The target is an adhesin from Bacteroidota, possibly a single domain of it.

Target sequence: MNSPTIIPITITEIAQQEILKALTIKGIPEDYYLRVGLRGSACSASYLIGFDKKEDHDELYEIDGIQLIINKHHLMYLIGVELDFEEDGNGFTFNK

Starting minibinder sequence: QFFLAASAPGIELLFFYPYDDGGYLRFILSKIKKKNGKITAKITYYYVSENGEEDEEEEEKIVENKTEEEVEKIMEELAEKYKKR

Computed backbone of the complex, before any changes:
């Protein structure tokens, strides 16, 4: 199956800025991408965010200039989610 | 690391420590609680090979009431000890 052209998540401007800072200032290697995913059981999964290598079960997306990897098995649960960032100490948040 | 400021419920953070062999140590911070600027969390970590093969054994460590910088240092120390195994 070819990669879909849909945009699975939205990323707020402030979250984009924080991601770009991490990529630039911390010197993330070229073969690492921002992973957005799920972890845990089907009924109590947590959102997962951070940098990781792309694996065979991942799809690569470019959203607002940011390259993300998403496990294909998580994709349907992430569609429509908003990735935001709260400077007051909450950091990244996921909103529907 | 900027991502350690994230403390919202239900969010887990992913970090890595690359090794010279092309593999890396993956860290997953879960059960994150932030109180008075300090972090309490469970760190789960395991090796991932250059080809993406994950070690079957996961290691765990609990950190309590640590600053972001202290948690980053703890992860670095864990990675250094893990490599020597």
């Amino acid at each position: 199956m070819n990669s879909p052209t849909i945009i699975p998540i939205t990323i707020t401007e402030i979250a984009q800025q924080e991601i770009l800072k991490a990529l630039t200032i911390k010197g993330i290697p070229e073969d690492y991408y921002l992973r957005v995913g799920l972890r845990g059981s089907a009924c109590s999964a947590s959102y997962l965010i951070g940098f990781d290598k792309k694996e065979d079960h991942d799809e690569l997306y470019e959203i607002d200039g940011i390259q993300l990897i998403i496990n294909k098995h998580h994709l349907m649960y992430l569609i429509g989610v908003e990735l935001d960032f709260e400077e007051d100490g909450n950091g990244f948040t996921f909103n529907k | 690391q900027f991502f350690l400021a994230a403390s919202a419920p239900g969010i887990e953070l992913l970090f890595f420590y690359p090794y010279d062999d092309g593999g890396y140590l993956r860290f997953i911070l879960s059960k994150i609680k932030k109180k008075n600027g300090k972090i309490t969390a469970k760190i789960t970590y395991y090796y991932v090979s250059e080809n993406g093969e994950e070690d079957e054994e996961e290691e765990e460590k609990i950190v309590e009431n640590k600053t972001e910088e202290e948690v980053e240092k703890i992860m670095e120390e864990l990675a250094e000890k893990y490599k020597k195994r």

All structures and binding changes are computed rather than measured, and reflect how a predictive model rates each variant's interface.

## Mutant 1

Leu14Ser, Tyr24Arg and Val48His together score far below the starting design, the first reference. In that design, binder Leu14 lies against target Arg35, Leu48, Gly50 and Asp52, and binder Tyr24 hydrogen-bonds to target Asp52, while position 48 is peripheral. The mutant cannot be placed reliably. Serine may leave the nonpolar surface beneath position 14 uncovered, although no edit is tested alone.

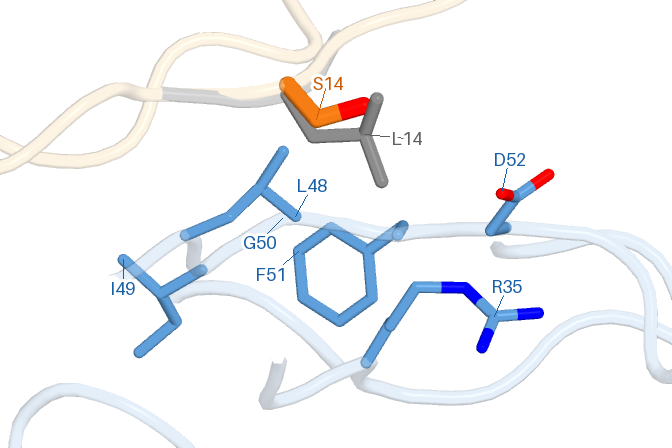
Leu14Ser beside target Arg35, Leu48 and Asp52, with the old side chain gray, the new one orange and target residues blue. Throughout, dashed lines are the polar contacts of just the one model drawn; the text counts only contacts that most of the models share.

## Mutant 2

Ala6Gly, Ile11Lys and Ser30Leu are predicted to be strongly deleterious. Binder Ala6 and Ser30 only graze the target, whereas the loop residue Ile11 rests on target Thr93 and Phe94. No dependable binding mode emerges, but a charged lysine is plausibly a poor partner for that aromatic ring.

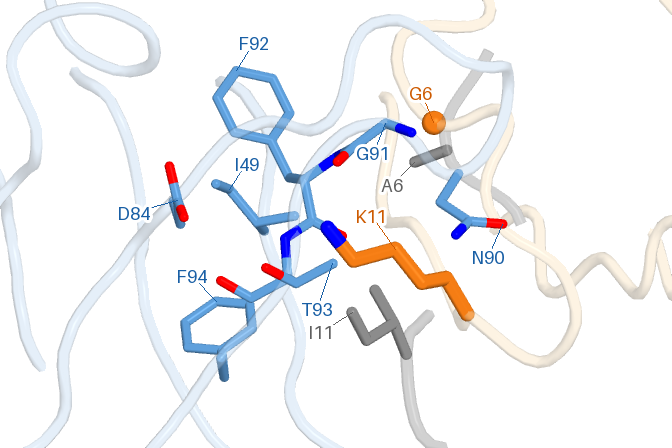
Ile11Lys and Ala6Gly, superposed on the reference pose, near target Phe92, Thr93 and Phe94.

## Mutant 3

With Phe2Lys, Ala8Asn, Tyr24Lys and Ile28Trp, predicted affinity decreases sharply. In the reference, binder Phe2 meets target Ala22 and Lys26, binder Tyr24 meets target Tyr32 and Lys53, and binder Ile28 meets target Arg39. The new lysines could be repelled by those of the target, though the mutant's placement is too uncertain to confirm this.

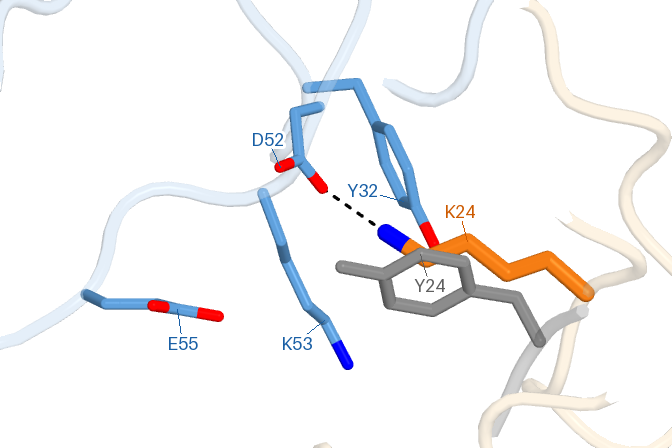
Tyr24Lys with target Tyr32, Asp52, Lys53 and Glu55.

## Mutant 4

The predicted effect of Ile11Trp, Glu12Asp and Phe16Leu is strongly negative. Glu12, on the binder's first strand, originally forms a salt bridge with target Arg39 and backbone hydrogen bonds with target Tyr47 and Ile49. Aspartate keeps the charge but may lack the reach. The other edits reshape side chains facing target Phe94 and Phe51, and without a reliable modelled complex the causes cannot be separated.

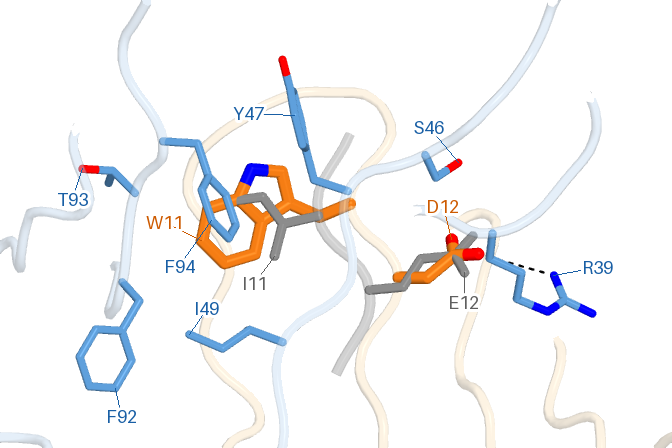
Ile11Trp and Glu12Asp with target Arg39, Tyr47 and Phe94.

## Mutant 5

Ala8Leu, Glu12Asp, Ser30Gly and Glu50Val score far below the reference. The binder again finds no well-defined position. Of the replaced residues, only Glu12 engages the target substantially, which adds to the suspicion that its length matters. Glycine at position 30 could also loosen the binder's second strand.

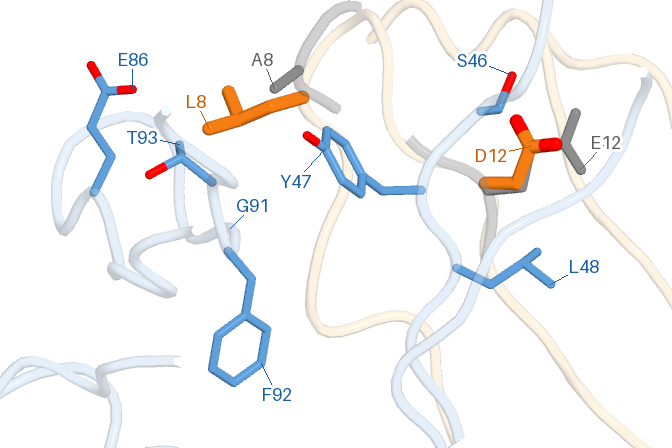
Glu12Asp and Ala8Leu with target Ser46, Tyr47, Phe92 and Thr93.

## Mutant 6

Ser7Gly, Ile11Met and Lys34Phe bring a large decrease in predicted affinity. Binder Gly7 retains the backbone hydrogen bond to target Asn90, and Met11 stays on target Phe94 while exchanging Thr93 for Ile49 and Phe92. Phenylalanine cannot reproduce the hydrogen bond from binder Lys34 to the backbone of target Gly89. Farther away, binder Gly22 and Arg26 lose their bonds to target Lys53 and Glu55, respectively, so the cost may be spread across the interface.

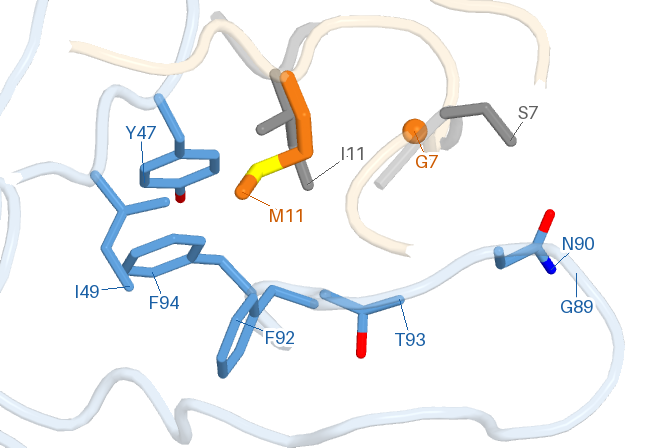
Ile11Met and Ser7Gly with target Ile49, Asn90, Phe92 and Phe94.

## Mutant 7

The combination of Ala8Thr, Lys34Thr and Glu54Arg is predicted to be highly deleterious. Binder Thr8 gains contact with target Thr93, and the binder's negative charge at position 54 no longer sits near target Glu55. Both changes look favorable, while the hydrogen bond to target Gly89 is lost. These contacts do not readily explain so large a decline.

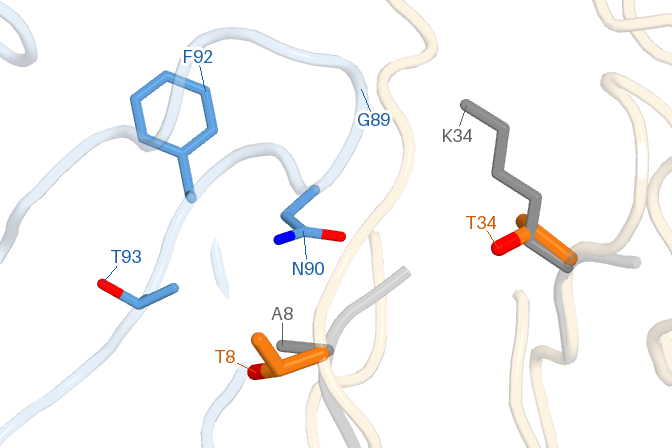
Ala8Thr and Lys34Thr with target Gly89, Asn90 and Thr93.

## Mutant 8

Phe3Trp, Ala6Glu and Phe16Pro are predicted to be beneficial, and this mutant becomes the reference. In the binder's N-terminal loop, Phe3 reaches target Ala22 and Phe92; the larger tryptophan also reaches Ile19, Leu34 and Phe51, spanning a hydrophobic patch between the target's helix and strands. Binder Glu6 remains marginal.

On the first strand, Pro16 gives up target Ile28 and Pro29 but keeps Tyr32 and Phe51. Nearby, binder Leu14 gains a backbone hydrogen bond with target Phe51, and binder Pro18 settles against target Tyr32. Fuller hydrophobic burial and extended strand pairing probably both contribute.

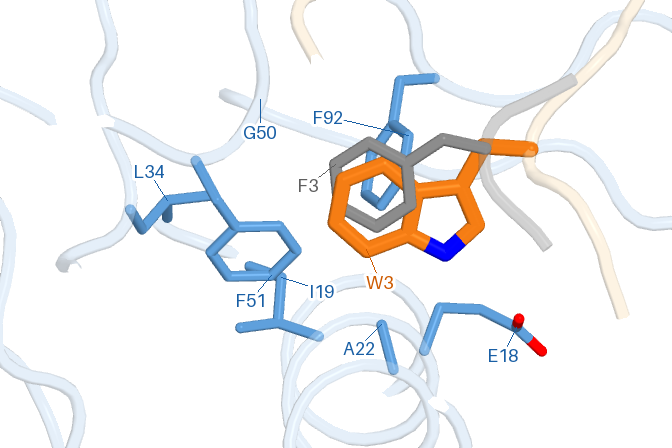
Phe3Trp among target Ile19, Ala22, Leu34, Phe51 and Phe92.

## Mutant 9

Trp3Phe, Ile11Asp, Glu12Trp and Ile28Gln score far below the new reference. The binder adopts another pose, in which Phe3 has no persistent partner and Trp12 leans on target Ile49 without the former salt bridge or backbone pairing. Shrinking the aromatic anchor, charging a nonpolar position and removing the glutamate probably undermine several supports at once.

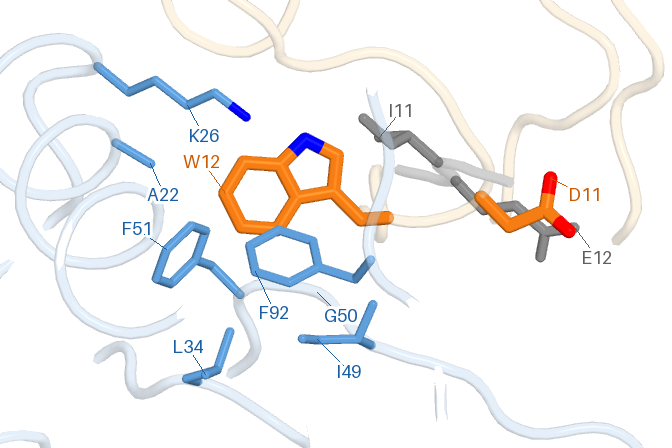
Glu12Trp and Ile11Asp near target Ile49, Phe51 and Phe92, with the reference binder superposed on the mutant.

## Mutant 10

For Leu14Gln, Phe15Tyr and Pro18Phe, the predicted effect is large and negative. Binder Gln14 preserves the backbone pairing and hydrogen-bonds to target Asp52, but of leucine's packing partners only target Leu48 remains. Binder Tyr15 is peripheral, and Phe18 adds contact with target Pro29, while interactions with target Lys53 and Glu55 are lost elsewhere. The new contacts apparently do not compensate for these losses.

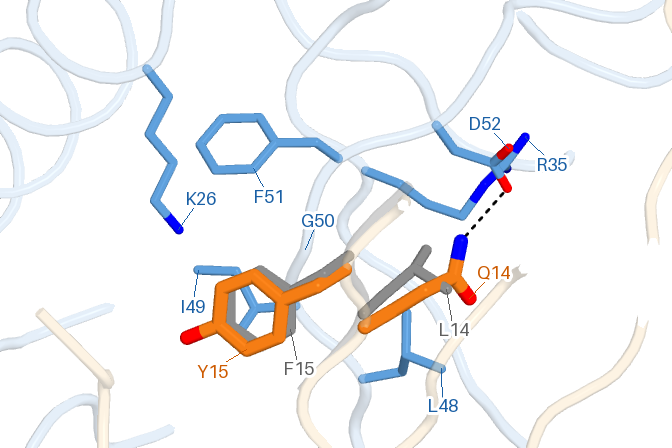
Leu14Gln and Phe15Tyr with target Lys26, Leu48, Phe51 and Asp52.

## Mutant 11

Predicted affinity decreases steeply with Leu13Met, Tyr24Ser and Arg26Gly. Binder Met13 picks up target Phe92, but the second strand largely lets go. Serine is too short to cover target Tyr32 and Lys53 or bond to Asp52 as tyrosine does, and glycine removes the salt bridges to target Asp52 and Glu55. This acidic patch seems to need long, complementary side chains.

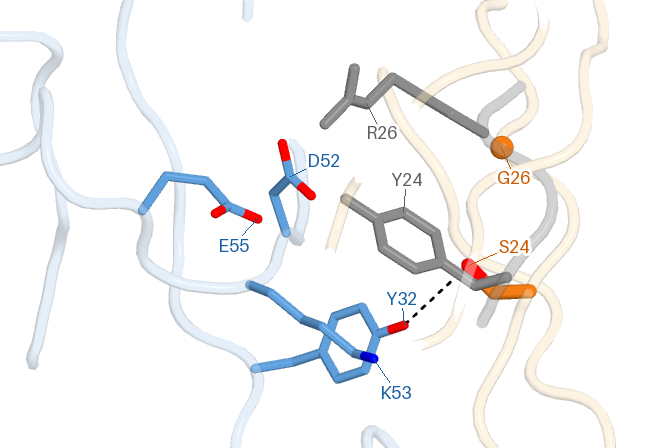
Tyr24Ser and Arg26Gly with target Tyr32, Asp52, Lys53 and Glu55.

## Mutant 12

Leu14Ile, Tyr24Arg, Lys34Arg and Lys84Ala score above the reference, and all are carried forward. Binder Arg24 lies along target Tyr32 and Lys53 as tyrosine does, and adds salt bridges to target Asp52 and Glu55, taking over the latter from binder Arg26. Ile14, a branched residue well suited to strands, keeps the backbone pairing despite less side-chain contact. Positions 34 and 84 have no lasting partner before or after.

The binder's loop also gains backbone hydrogen bonds to target Asn90 and Phe92. Charge complementarity is a plausible reason for the improvement, but Tyr24Arg also occurs in mutant 1, so it does not suffice in every context. Keeping position 14 hydrophobic may be part of the difference.

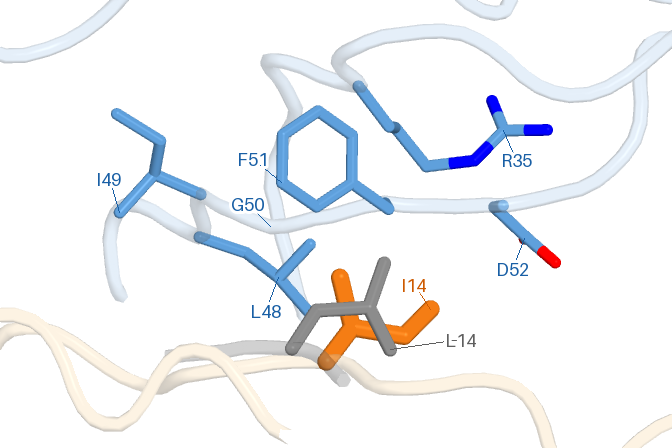
Leu14Ile with target Leu48, Ile49, Gly50, Phe51 and Asp52.

## Mutant 13

Gln1Leu, Phe2Val and Phe15Arg have a strongly negative predicted effect. Binder Leu1 only brushes target Lys26, position 2 has no stable contact in either design, and position 15 stays at the fringe of target Phe51. The contacts leave this result unexplained.

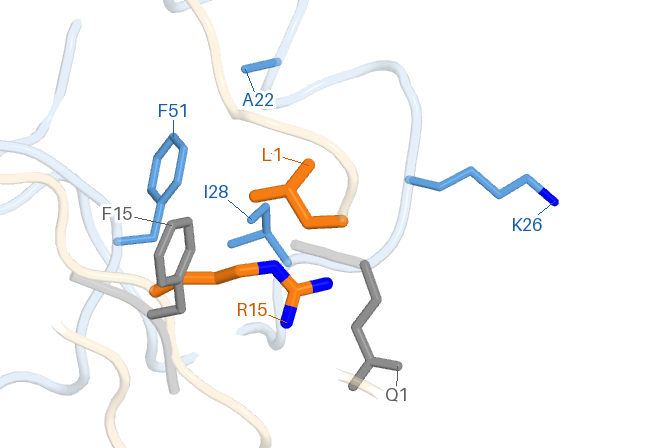
Gln1Leu and Phe15Arg with target Ala22, Lys26, Ile28 and Phe51.

## Mutant 14

Trp3Lys, Ile14Arg and Pro18Met score below the reference. The binder docks differently, with Lys3 away from the hydrophobic patch and forming a backbone hydrogen bond to target Ala42. Binder Arg14 loses its strand pairing, and Met18 only skims target Tyr32. The cost of burying charges at positions 3 and 14 probably disfavors the earlier arrangement.

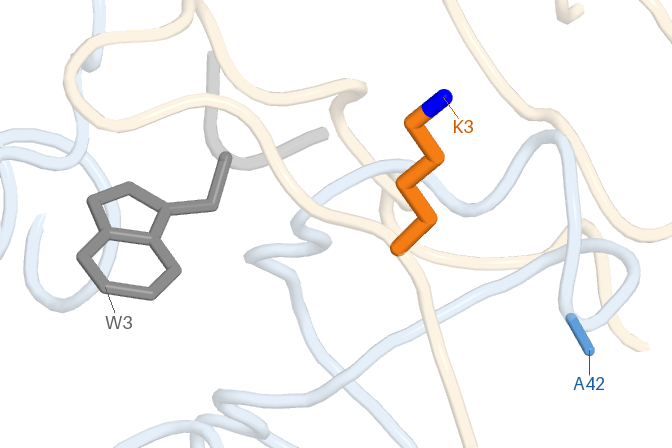
Trp3Lys near target Ala42, with the reference binder superposed on the mutant.

## Mutant 15

Phe2Glu, Ser7Ile and Leu13Trp are predicted to be severely deleterious. The binding mode changes: binder Ile7 lacks the backbone bond to target Asn90, and Trp13 presses against target Phe51, whereas leucine only grazes target Ile49. The bulky indole beside the pairing residues may force this rearrangement, though its role is not isolated.

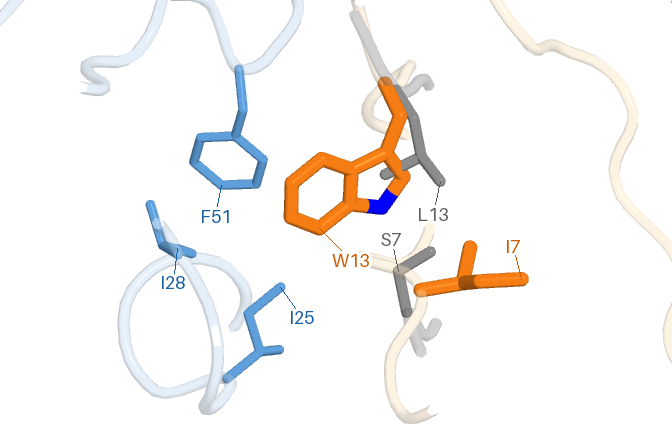
Ser7Ile and Leu13Trp with target Ile25, Ile28 and Phe51, the reference binder being overlaid on the mutant.

## Mutant 16

With Ser7Val, Lys38Leu and Ser49Asn, predicted affinity increases, and the mutant becomes the reference. Binder Val7 exchanges the backbone hydrogen bond to target Asn90 for light contact with target Ile49, Asn90, Gly91 and Phe92. Binder positions 38 and 49 make no sustained contact. A small nonpolar side chain may suit this partly hydrophobic surface, but the contacts offer only a weak explanation.

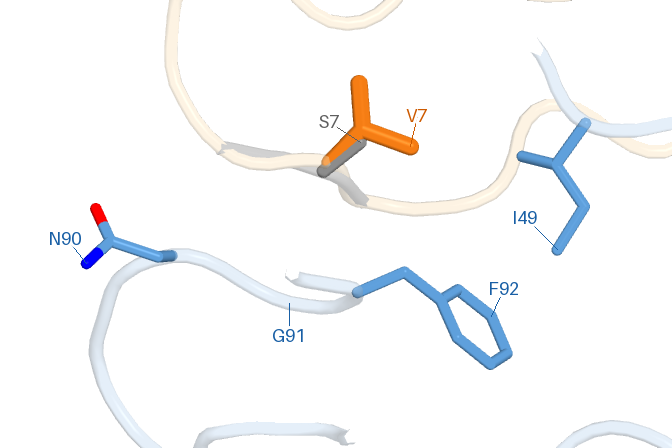
Ser7Val with target Ile49, Asn90, Gly91 and Phe92.

## Mutant 17

Glu6Tyr, Asn51Trp and Glu58Tyr score far below this reference. Binder Tyr6 maintains the backbone bond to target Phe92, Trp51 makes only glancing contacts, and position 58 loses its faint contact with target Arg39. Elsewhere, binder Ile14 loses its backbone hydrogen bond to target Phe51, suggesting that the added aromatics disturb strand pairing indirectly.

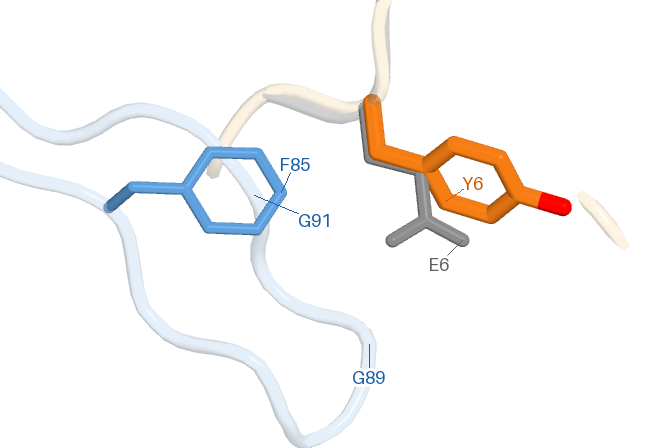
Glu6Tyr with target Phe85, Gly89 and Gly91.

## Mutant 18

Ala5Glu, Val7Leu, Ala8Ser and Pro16Leu greatly decrease predicted affinity. In the reference, binder Ala5 rests on target Phe92, and the backbone of binder Ala8 bonds to target Asn90 and Phe92. These contacts vanish as the pose shifts, and binder Trp3 withdraws from target Ala22, Leu34 and Gly50. Binder Leu16 keeps target Tyr32 but trades Phe51 for Asp52. The larger side chains may prevent the loop from seating its tryptophan fully.

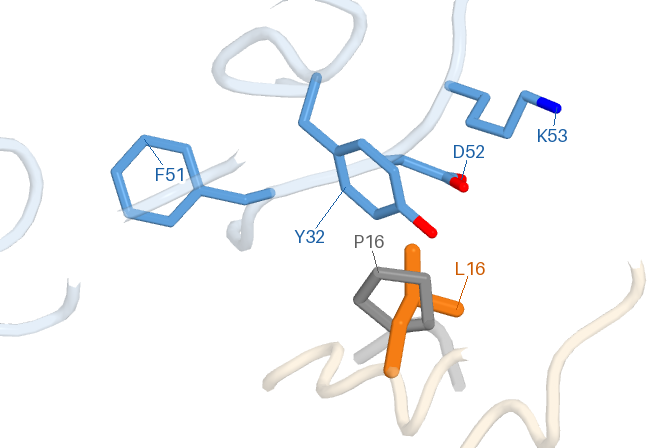
Pro16Leu with target Tyr32, Phe51, Asp52 and Lys53.

## Mutant 19

The predicted effect of Glu12Asn, Arg24Thr and Thr44Ser is strongly negative. In a different pose, binder Asn12 pairs with target Ile49 and Phe51 instead of Tyr47 and Ile49, and the salt bridge to target Arg39 is gone. Binder Thr24 loses hold of the acidic patch, while position 44 has little contact to lose. The charged pairs may therefore help set the strand register, which backbone bonds alone specify poorly.

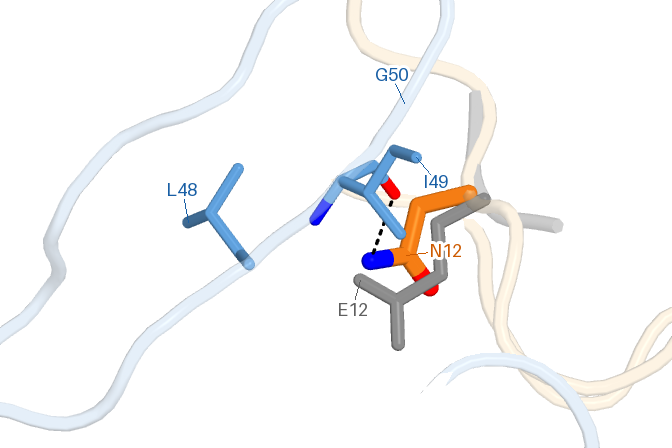
Glu12Asn near target Leu48, Ile49 and Gly50, with the reference binder superposed on the mutant.

## The resulting design

Mutant 16 is the best design overall and scores far above the start. It combines Phe3Trp, Ala6Glu and Phe16Pro from mutant 8, Leu14Ile, Tyr24Arg, Lys34Arg and Lys84Ala from mutant 12, and its own Ser7Val, Lys38Leu and Ser49Asn. Its interface is predicted with confidence.

Final sequence: QFWLAEVAPGIELIFPYPYDDGGRLRFILSKIKRKNGLITAKITYYYVNENGEEDEEEEEKIVENKTEEEVEKIMEELAEKYKAR

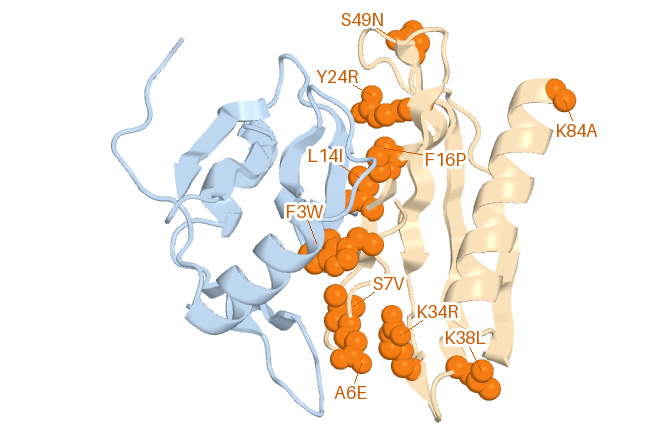
The whole final complex, with the target pale blue, the binder pale orange and side chains that differ from the start as orange spheres.

The predictions favor a binder whose first strand pairs with the backbone of target Tyr47, Ile49 and Phe51. Along this stretch they favor a nonpolar Ile11 against target Phe94, a glutamate at 12 reaching target Arg39, an aliphatic residue at 14, and compact prolines at 16 and 18 beside target Tyr32. In the N-terminal loop, they favor tryptophan at 3 for the target's hydrophobic patch and small residues at 5, 7 and 8 near target Phe92. On the second strand, arginines at 24 and 26 complement the acidic patch of target Asp52 and Glu55, and binder Ile28 supports target Arg39.

Because the edits come in groups, each preference is an inference. With that caveat, the predictions disfavor charge at binder positions 3 and 11, polar residues at 14, replacement of Glu12 even by aspartate, short side chains at 24 and 26, and added aromatic bulk at the rim of the interface.